# Mutating a minibinder against a TetR/AcrR family regulator

The binder covered a surface of helices and connecting loops on a TetR/AcrR family transcriptional regulator from Streptomycetaceae. Aliphatic and aromatic side chains lay there among polar and charged ones, several of them acidic. All structures and binding effects described here were computed, and however reasonable they appear, none was measured.

Target sequence: MARQERATRTRAAILEAAASVFAERGYEAATIADILARADVTKGALYFHFSSKEDLARGVLAYAVTTEGVPEQPSKLQEVVDVSMVLAHRLPREAMLRAASRLAADQSSRELFGAPYSEWTDLVASLLSQAKAQGELLPHVLPDETAAILVGAFTGLSLTSQESADISCLEHQVGLMYDHMLPAIAVPGILGRLDTRPGRGARVTAQAAEDDGPDQADDVDDMAEEPLASGTPATTAAAGA

Starting binder, 65 residues: SKEYRIFQLLLKVKFQGEKPELSDDEADFLMSFDPGKLEEYKKALKSKNISKDIFDILREIAKKV

Predicted starting complex, target first:
Amino acid sequence: MARQERATRTRAAILEAAASVFAERGYEAATIADILARADVTKGALYFHFSSKEDLARGVLAYAVTTEGVPEQPSKLQEVVDVSMVLAHRLPREAMLRAASRLAADQSSRELFGAPYSEWTDLVASLLSQAKAQGELLPHVLPDETAAILVGAFTGLSLTSQESADISCLEHQVGLMYDHMLPAIAVPGILGRLDTRPGRGARVTAQAAEDDGPDQADDVDDMAEEPLASGTPATTAAAGA
Amino acid sequence: SKEYRIFQLLLKVKFQGEKPELSDDEADFLMSFDPGKLEEYKKALKSKNISKDIFDILREIAKKV
């Protein structure tokens, strides 16, 4: 037990160190020596877990989004928003996500490893298809093309927001993206209930951590939702993550 | 959501092939998932990335966690 937990923490620390180096320097300029120094581990410890720099990069790409899920919502459109807003909140704040984004965006590493864009598009399209089946979408909306537009727009905003010193820039830009796009996507009754405020990603992340508690994540289908009395979007929510 | 959980696992397979490290929660999800519905789920996702072989491999790895 303690040995397994220590090995897991060491692997995670190595991966985080690799992510920091990849985010700062890109794949080609990153070295094993840089990663060893950042992780404060021996070469033997690193190679026990990862066979190469390539294996480290693949680990970053594979594990960048493996922690918390996006909770189910009665509205599948709200789930689409939540997927985007959680990513927008976490991406500038987490070395793993910054590194995965850079590895996917840089031509040389993208050619070596590929990028997760088609998987993101498939996820969003699936949620939009369910939203359509639930009557949430306007009649002309086609899930596949709409998903591609949303993923493309997010990707563009993630790149342009890197020029801002404001860590919440991407969250604000994604909120504006939805403010412009959702009136053309959502039926009016759904549109009025969607939460696209910039703090949504932080709130969903915090709610997912509470729901992951061993007793509260259980299987009761009709568990009453606690009403959240605090609806004020706090600009300090980004610091509380 | 099941869609997000499957998406996360697909990323692991894409970048690490047949040997991803699974968390206890991911292993529990895979063991609870109805593999008979995989084709329904693939159609709902409109994805050709999930194969039965990959899903079976992930379930075998999950049994070890």
């Amino acid at each position: 037990m303690a040995r397994q937990e220590r090995a897991t923490r060491t692997r995670a620390a190595i991966l985080e160190a690799a992510a920091s180096v990849f985010a700062e320097r890109g794949y080609e300029a990153a070295t094993i020596a840089d990663i060893l120094a950042r992780a404060d581990v021996t070469k033997g410890a690193l190679y026990f877990h990862f066979s190469s720099k390539e294996d480290l990069a693949r680990g970053v790409l594979a594990y960048a989004v493996t922690t918390e899920g996006v909770p189910e919502q009665p509205s599948k459109l709200q789930e689409v928003v939540d997927v985007s807003m959680v990513l927008a909140h976490r991406l500038p704040r987490e070395a793993m996500l910054r590194a995965a984004s850079r590895l996917a965006a840089d031509q040389s590493s993208r050619e070596l490893f590929g990028a997760p864009y088609s998987e993101w598009t498939d996820l969003v399209a699936s949620l939009l298809s369910q939203a359509k089946a639930q009557g949430e979408l306007l009649p002309h909306v086609l899930p596949d093309e709409t998903a591609a537009i949303l993923v493309g727009a997010f990707t563009g905003l993630s790149l342009t927001s890197q020029e801002s010193a404001d860590i919440s820039c991407l969250e604000h830009q994604v909120g504006l993206m939805y403010d412009h796009m959702l009136p053309a996507i959502a039926v009016p009754g759904i549109l009025g209930r969607l939460d696209t405020r910039p703090g949504r990603g932080a709130r969903v992340t915090a709610q997912a951590a509470e729901d992951d508690g061993p007793d509260q994540a259980d299987d009761v289908d009709d568990m009453a939702e606690e009403p959240l009395a605090s609806g004020t979007p706090a600009t300090t929510a980004a610091a509380g993550a | 959501s099941k869609e997000y959980r499957i998406f996360q696992l697909l990323l692991k397979v894409k970048f690490q092939g047949e040997k991803p490290e699974l968390s206890d929660d991911e292993a529990d999800f895979l063991m609870s998932f109805d593999p008979g519905k995989l084709e329904e789920y693939k159609k709902a996702l409109k994805s050709k990335n999930i194969s039965k072989d990959i899903f079976d491999i992930l379930r075998e790895i999950a049994k070890k966690v």

Each candidate was made from the best design so far, called the template, and was compared with it.

## K12R+F15E

K12R+F15E, in the binder's first helix, sharply decreased predicted affinity and was discarded. In the template, Lys12 rested against target Tyr63, and Phe15 against target Leu61, Ala62, Ala115 and Pro116. The candidate could not be placed reliably on the target. A carboxylate probably suited the nonpolar patch poorly, although the two mutations were not separated.

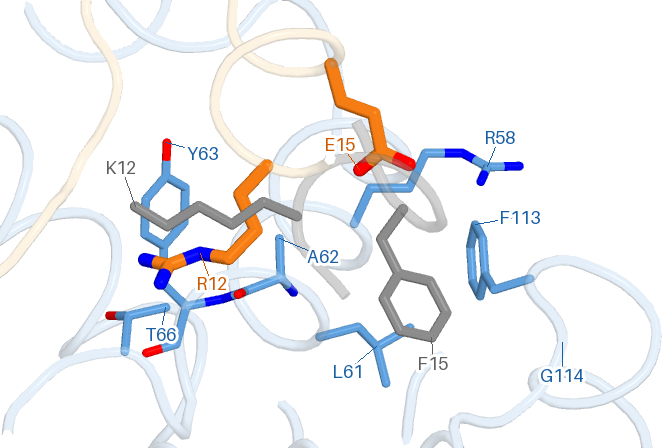
K12R+F15E laid onto the template's pose, with old side chains in gray, new ones in orange and target residues, including Leu61, Ala62 and Tyr63, in blue. In every panel, a dashed line is a polar contact in that particular model; the text counts only contacts that most of the models share.

## Y4D+F7Y

For Y4D+F7Y, in the same helix, the predicted effect was strongly negative, and the template stayed. Binder Tyr4 had touched target Gly69, Val70, Val83 and Leu123, while Phe7 had met target Val65, Glu119, Trp120 and Leu123. No dependable binding mode emerged. Both mutations added polarity against a largely hydrophobic surface, so either could have been responsible.

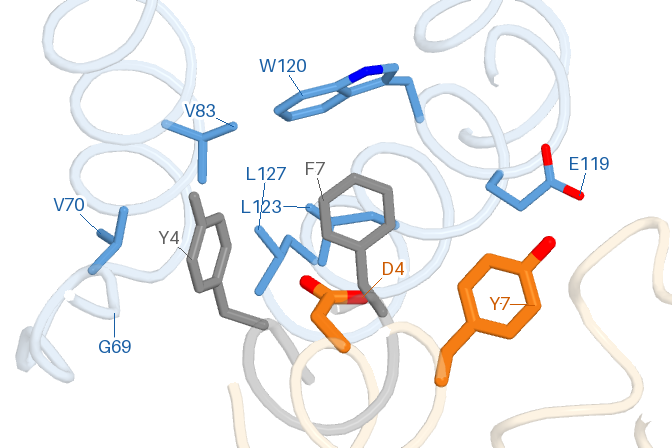
Y4D+F7Y laid onto the template's pose, near target Val70, Val83, Trp120 and Leu123.

## I50P+A62L

I50P+A62L, in the fourth helix, greatly increased predicted affinity and became the template. Binder Ala62 had made no lasting contact, whereas Leu62 lay against target Asp122 and Ser126, its backbone hydrogen bonding to the serine. As the binder shifted, its Phe55 reached target Glu119 and its Arg59 formed a salt bridge with Asp122, while its Glu21 lost a backbone hydrogen bond to target Tyr63.

The longer side chain plausibly helped draw the fourth helix into the interface. Position 50 had no stable contact before or after, but an indirect contribution from proline could not be excluded.

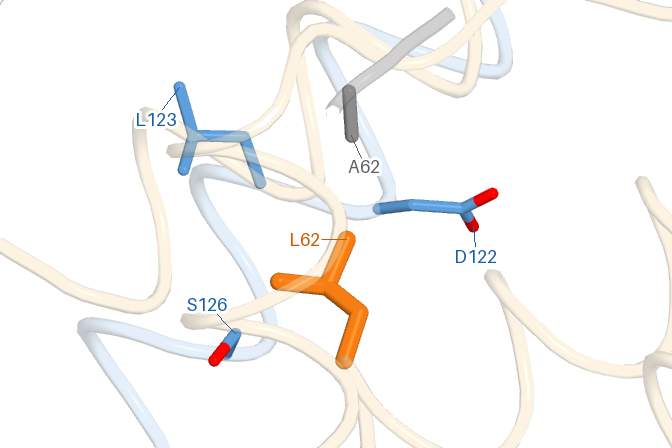
A62L beside target Asp122, Leu123 and Ser126, with the old binder laid onto the new pose.

## E3A+V65N

The predicted effect of E3A+V65N was positive, and both mutations were carried forward. Binder Glu3, early in the first helix, had formed a salt bridge with target Lys76 and a hydrogen bond with Gln130. Alanine kept only its packing against target Leu127. The binder's terminal residue 65 merely grazed target Ser126 and Gln130 in either form.

The binder moved, gaining hydrogen bonds from its Ser1, Lys2 and Tyr4 to target Glu79, Glu72 and Glu68, respectively, although its Phe15 left target Ala115. A smaller residue 3 may have let the amino terminus settle more favorably, but neither mutation was tested alone.

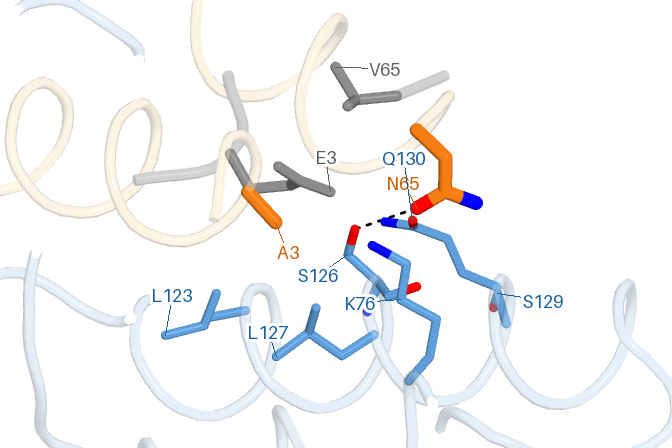
E3A+V65N with target Lys76, Ser126, Leu127 and Gln130.

## L58I

With L58I, predicted affinity increased, and this candidate became the template. Neither side chain at this fourth-helix position engaged the target consistently, but the pose changed and binder Leu10 came against target Glu119. The branching of isoleucine may have altered packing within the binder, though direct contacts did not explain the gain.

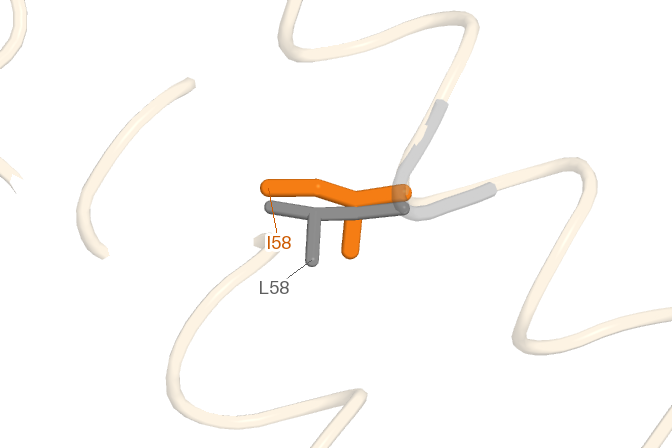
L58I, with no target residue near enough to be drawn.

## L11Y

L11Y left predicted affinity essentially unchanged and was not retained. In the first helix, Leu11 had touched target Pro116 and Glu119. Tyrosine kept the proline contact and exchanged the glutamate for target Val65, suggesting room for a ring but no advantage from one.

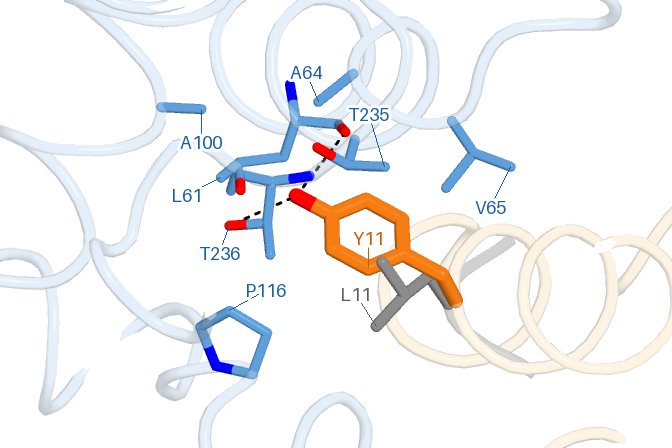
L11Y with target Leu61, Val65 and Pro116.

## Y4K+F15W

Y4K+F15W had a negative predicted effect and was set aside. Binder Lys4 kept contact with target Val70 and Val83, reached Thr67, and added a hydrogen bond to the Val70 backbone and a salt bridge with Glu79. However, it lost the tyrosine's packing against target Trp120 and Leu123, and binder Ser1 lost its hold on Val70 and Glu79.

Binder Trp15 occupied the same patch as phenylalanine, trading a hydrogen bond with target Arg58 for one with the Phe113 backbone. Lysine may have taken over the partners of Ser1 while sacrificing aromatic packing, though its effect was not isolated.

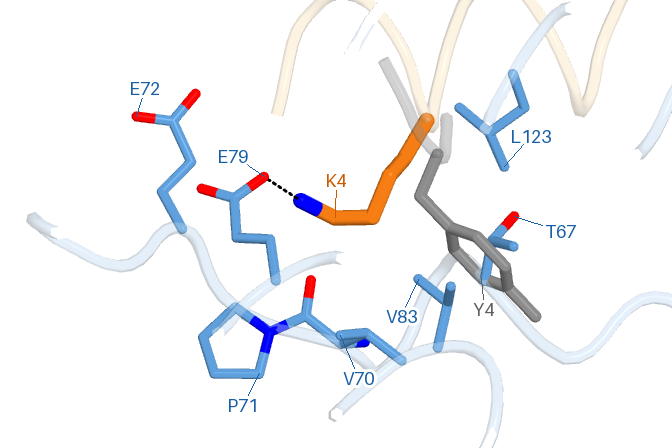
Y4K with target Thr67, Val70, Glu79 and Val83.

## L62E+N65S

After L62E+N65S, predicted affinity decreased steeply, so the template was kept. Its Leu62 had lain against target Asp122, Leu123 and Ser126, and the backbone of its Asn65 had hydrogen bonded to target Gln130. Neither replacement held a contact, and the binder shifted, losing some first-helix interactions too. Repulsion between the new glutamate and target Asp122 was one plausible cause.

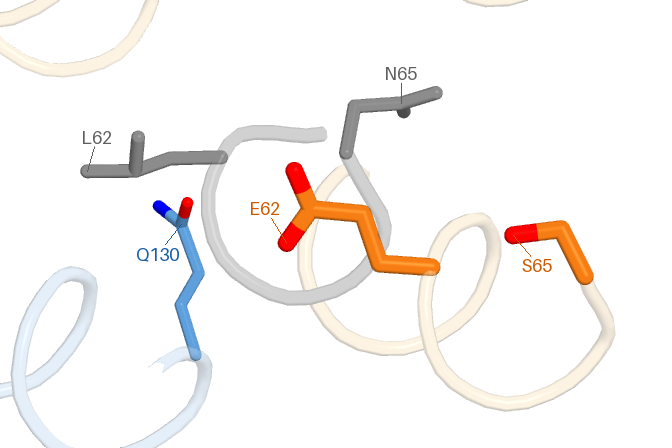
L62E+N65S near target Gln130, with the old binder laid onto the new pose.

## A3Y

A3Y decreased predicted affinity and was dropped. Binder Ala3 had sat against target Leu127, whereas tyrosine only brushed Gln130. In the altered pose, binder Tyr4 gained contacts with target Thr67 and Glu79, but Ser1 detached from target Val70 and Glu79. Together with the earlier replacement of glutamate, this suggested that position 3 favored a small side chain.

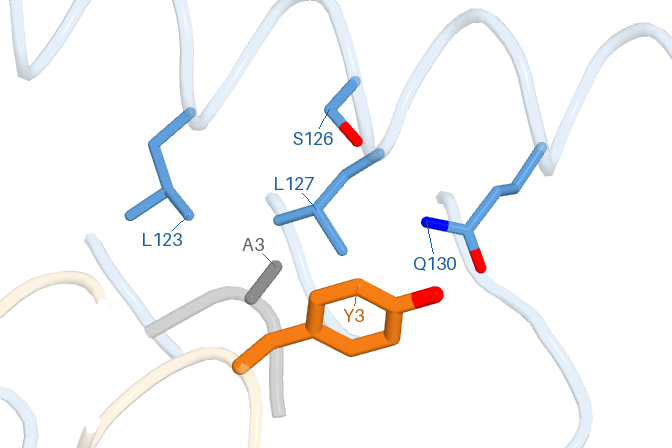
A3Y with target Leu127 and Gln130.

## L62Y+N65Y

The predicted effect of L62Y+N65Y was strongly negative, and neither mutation was kept. Binder Tyr62 still met target Asp122 and Leu123 and hydrogen bonded to the latter's backbone, but it lost Ser126. Binder Tyr65 leaned on target Gln130 without the former hydrogen bond. First-helix contacts rearranged, and binder Phe55 left target Glu119. The rings may have been too bulky for the fourth helix to sit as before.

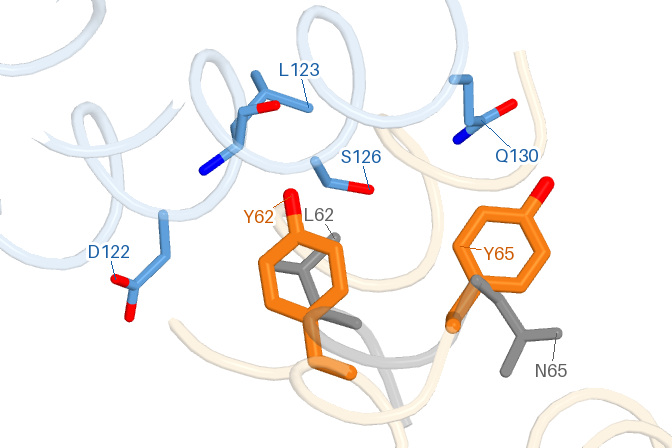
L62Y+N65Y with target Asp122, Leu123, Ser126 and Gln130.

## L10Y

L10Y, in the first helix, had a negative predicted effect, leaving the template in place. Tyrosine preserved the contact with target Glu119 and added a hydrogen bond to Asp122, while binder Leu62 lost target Leu123. The ring possibly disturbed fourth-helix packing by more than its new bond repaid.

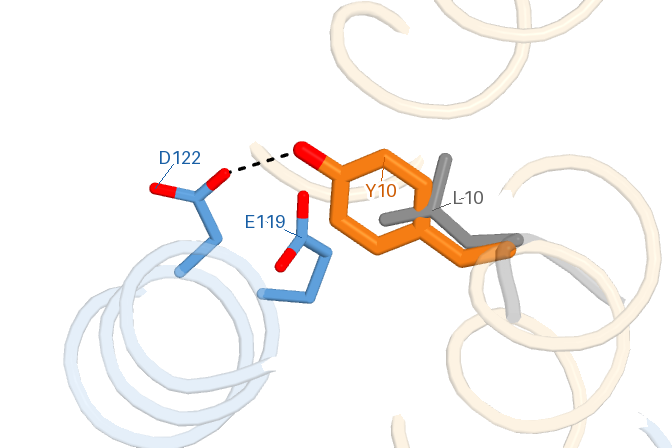
L10Y with target Glu119 and Asp122.

## F7R

F7R caused a large decrease in predicted affinity and was rejected. Binder Phe7 had nestled against target Glu119, Trp120 and Leu123, and with arginine no convincing pose was found. Despite the acidic residues nearby, this site appeared to need a hydrophobic ring rather than a complementary charge.

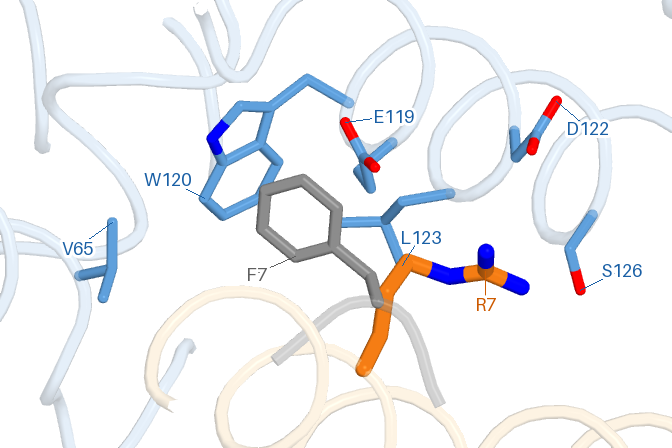
F7R with target Glu119, Trp120 and Leu123.

## Q8A+F15W

For Q8A+F15W, the predicted effect was roughly neutral, and the template stood. Binder Gln8 had hydrogen bonded to the backbone of target Val65 and Glu68 and touched Thr66, whereas alanine touched only Thr67. Binder Trp15 left target Ala62 but spread onto Val65 and Phe113, hydrogen bonding to the latter's backbone. Elsewhere, binder Lys63 reached target Asp122, while Tyr4 lost target Val70 and Leu62 lost target Ser126. Either both mutations were tolerated, or a gain offset a loss.

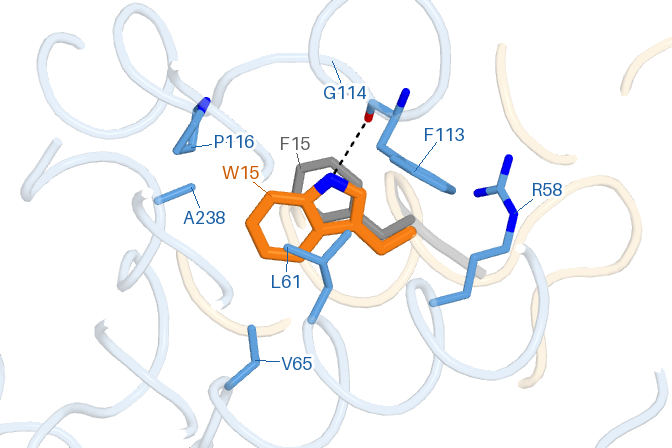
F15W with target Leu61, Val65, Phe113 and Pro116.

## L10K

With L10K, predicted affinity decreased greatly, and the candidate was discarded. Lysine maintained contact with target Glu119 and formed a salt bridge with Asp122, yet binder Ser1 lost target Val70 and Glu79. The local contacts did not explain so large a penalty. As with tyrosine at this position, a polar link to Asp122 brought no net benefit.

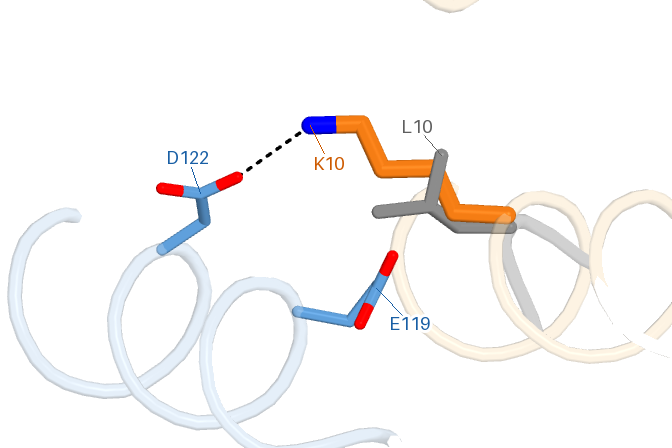
L10K with target Glu119 and Asp122.

## K14R+L62F

K14R+L62F had a strongly negative predicted effect and was not adopted. In the first helix, Lys14 had formed a salt bridge with target Glu119 and a hydrogen bond with the Ala115 backbone. Binder Leu62 had fitted against target Asp122, Leu123 and Ser126. The candidate's placement was too uncertain to assign contacts. Both mutations preserved general chemistry, so size or shape probably mattered at one site or both.

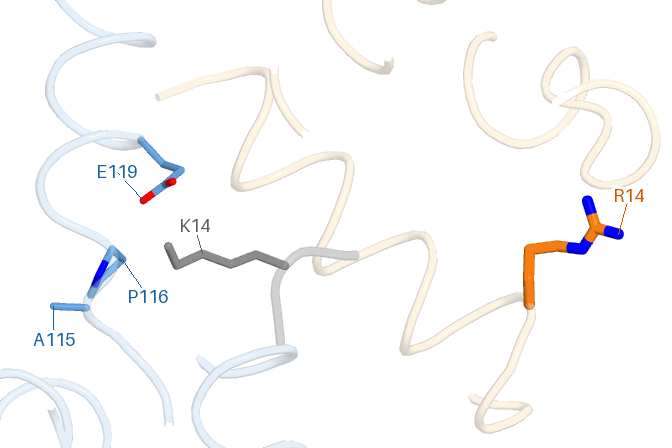
K14R laid onto the template's pose, near target Ala115, Pro116 and Glu119.

## F15Q

F15Q sharply decreased predicted affinity and was not kept. Glutamine still touched target Leu61 and Ala62 but lost Pro116 and the hydrogen bond to Arg58. The binder shifted, and its Leu11 also left Pro116. Alongside the glutamate and tryptophan candidates, this suggested that the patch favored a broad aromatic face.

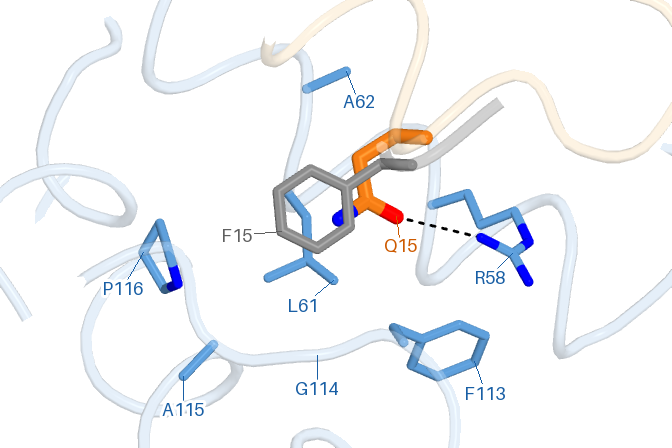
F15Q with target Arg58, Leu61, Ala62 and Pro116.

## The final design and the target's preferences

The best design carried E3A+I50P+L58I+A62L+V65N. Its interface was modelled with confidence, and its predicted affinity was far above that of the starting binder.

Final sequence: SKAYRIFQLLLKVKFQGEKPELSDDEADFLMSFDPGKLEEYKKALKSKNPSKDIFDIIREILKKN

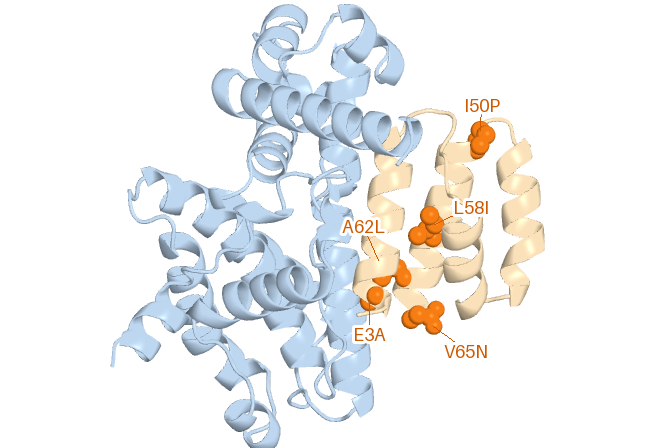
The final complex, with the target in pale blue, the binder in pale orange and side chains differing from the start as orange spheres.

The predictions favored a first helix presenting aromatic residues at positions 4, 7 and 15. Binder Tyr4 and Phe7 together covered target Val70, Val83, Trp120 and Leu123, while Phe15 covered target Leu61, Ala62 and Pro116, where tryptophan might also serve. Position 11 accepted leucine or tyrosine, position 10 did best with leucine, and Lys14 paired with target Glu119. A small residue 3 appeared to help binder Ser1 hold target Val70 and Glu79.

In the fourth helix, the predictions favored isoleucine at 58 and designs with leucine at 62, supported by a salt bridge from binder Arg59 to target Asp122. They disfavored candidates with charged or polar replacements for the key aromatics, bulk at position 3, or an acidic or aromatic residue 62, although several of these mutations were tested only in pairs. An added salt bridge or hydrogen bond was no guarantee of higher predicted affinity when existing packing was lost.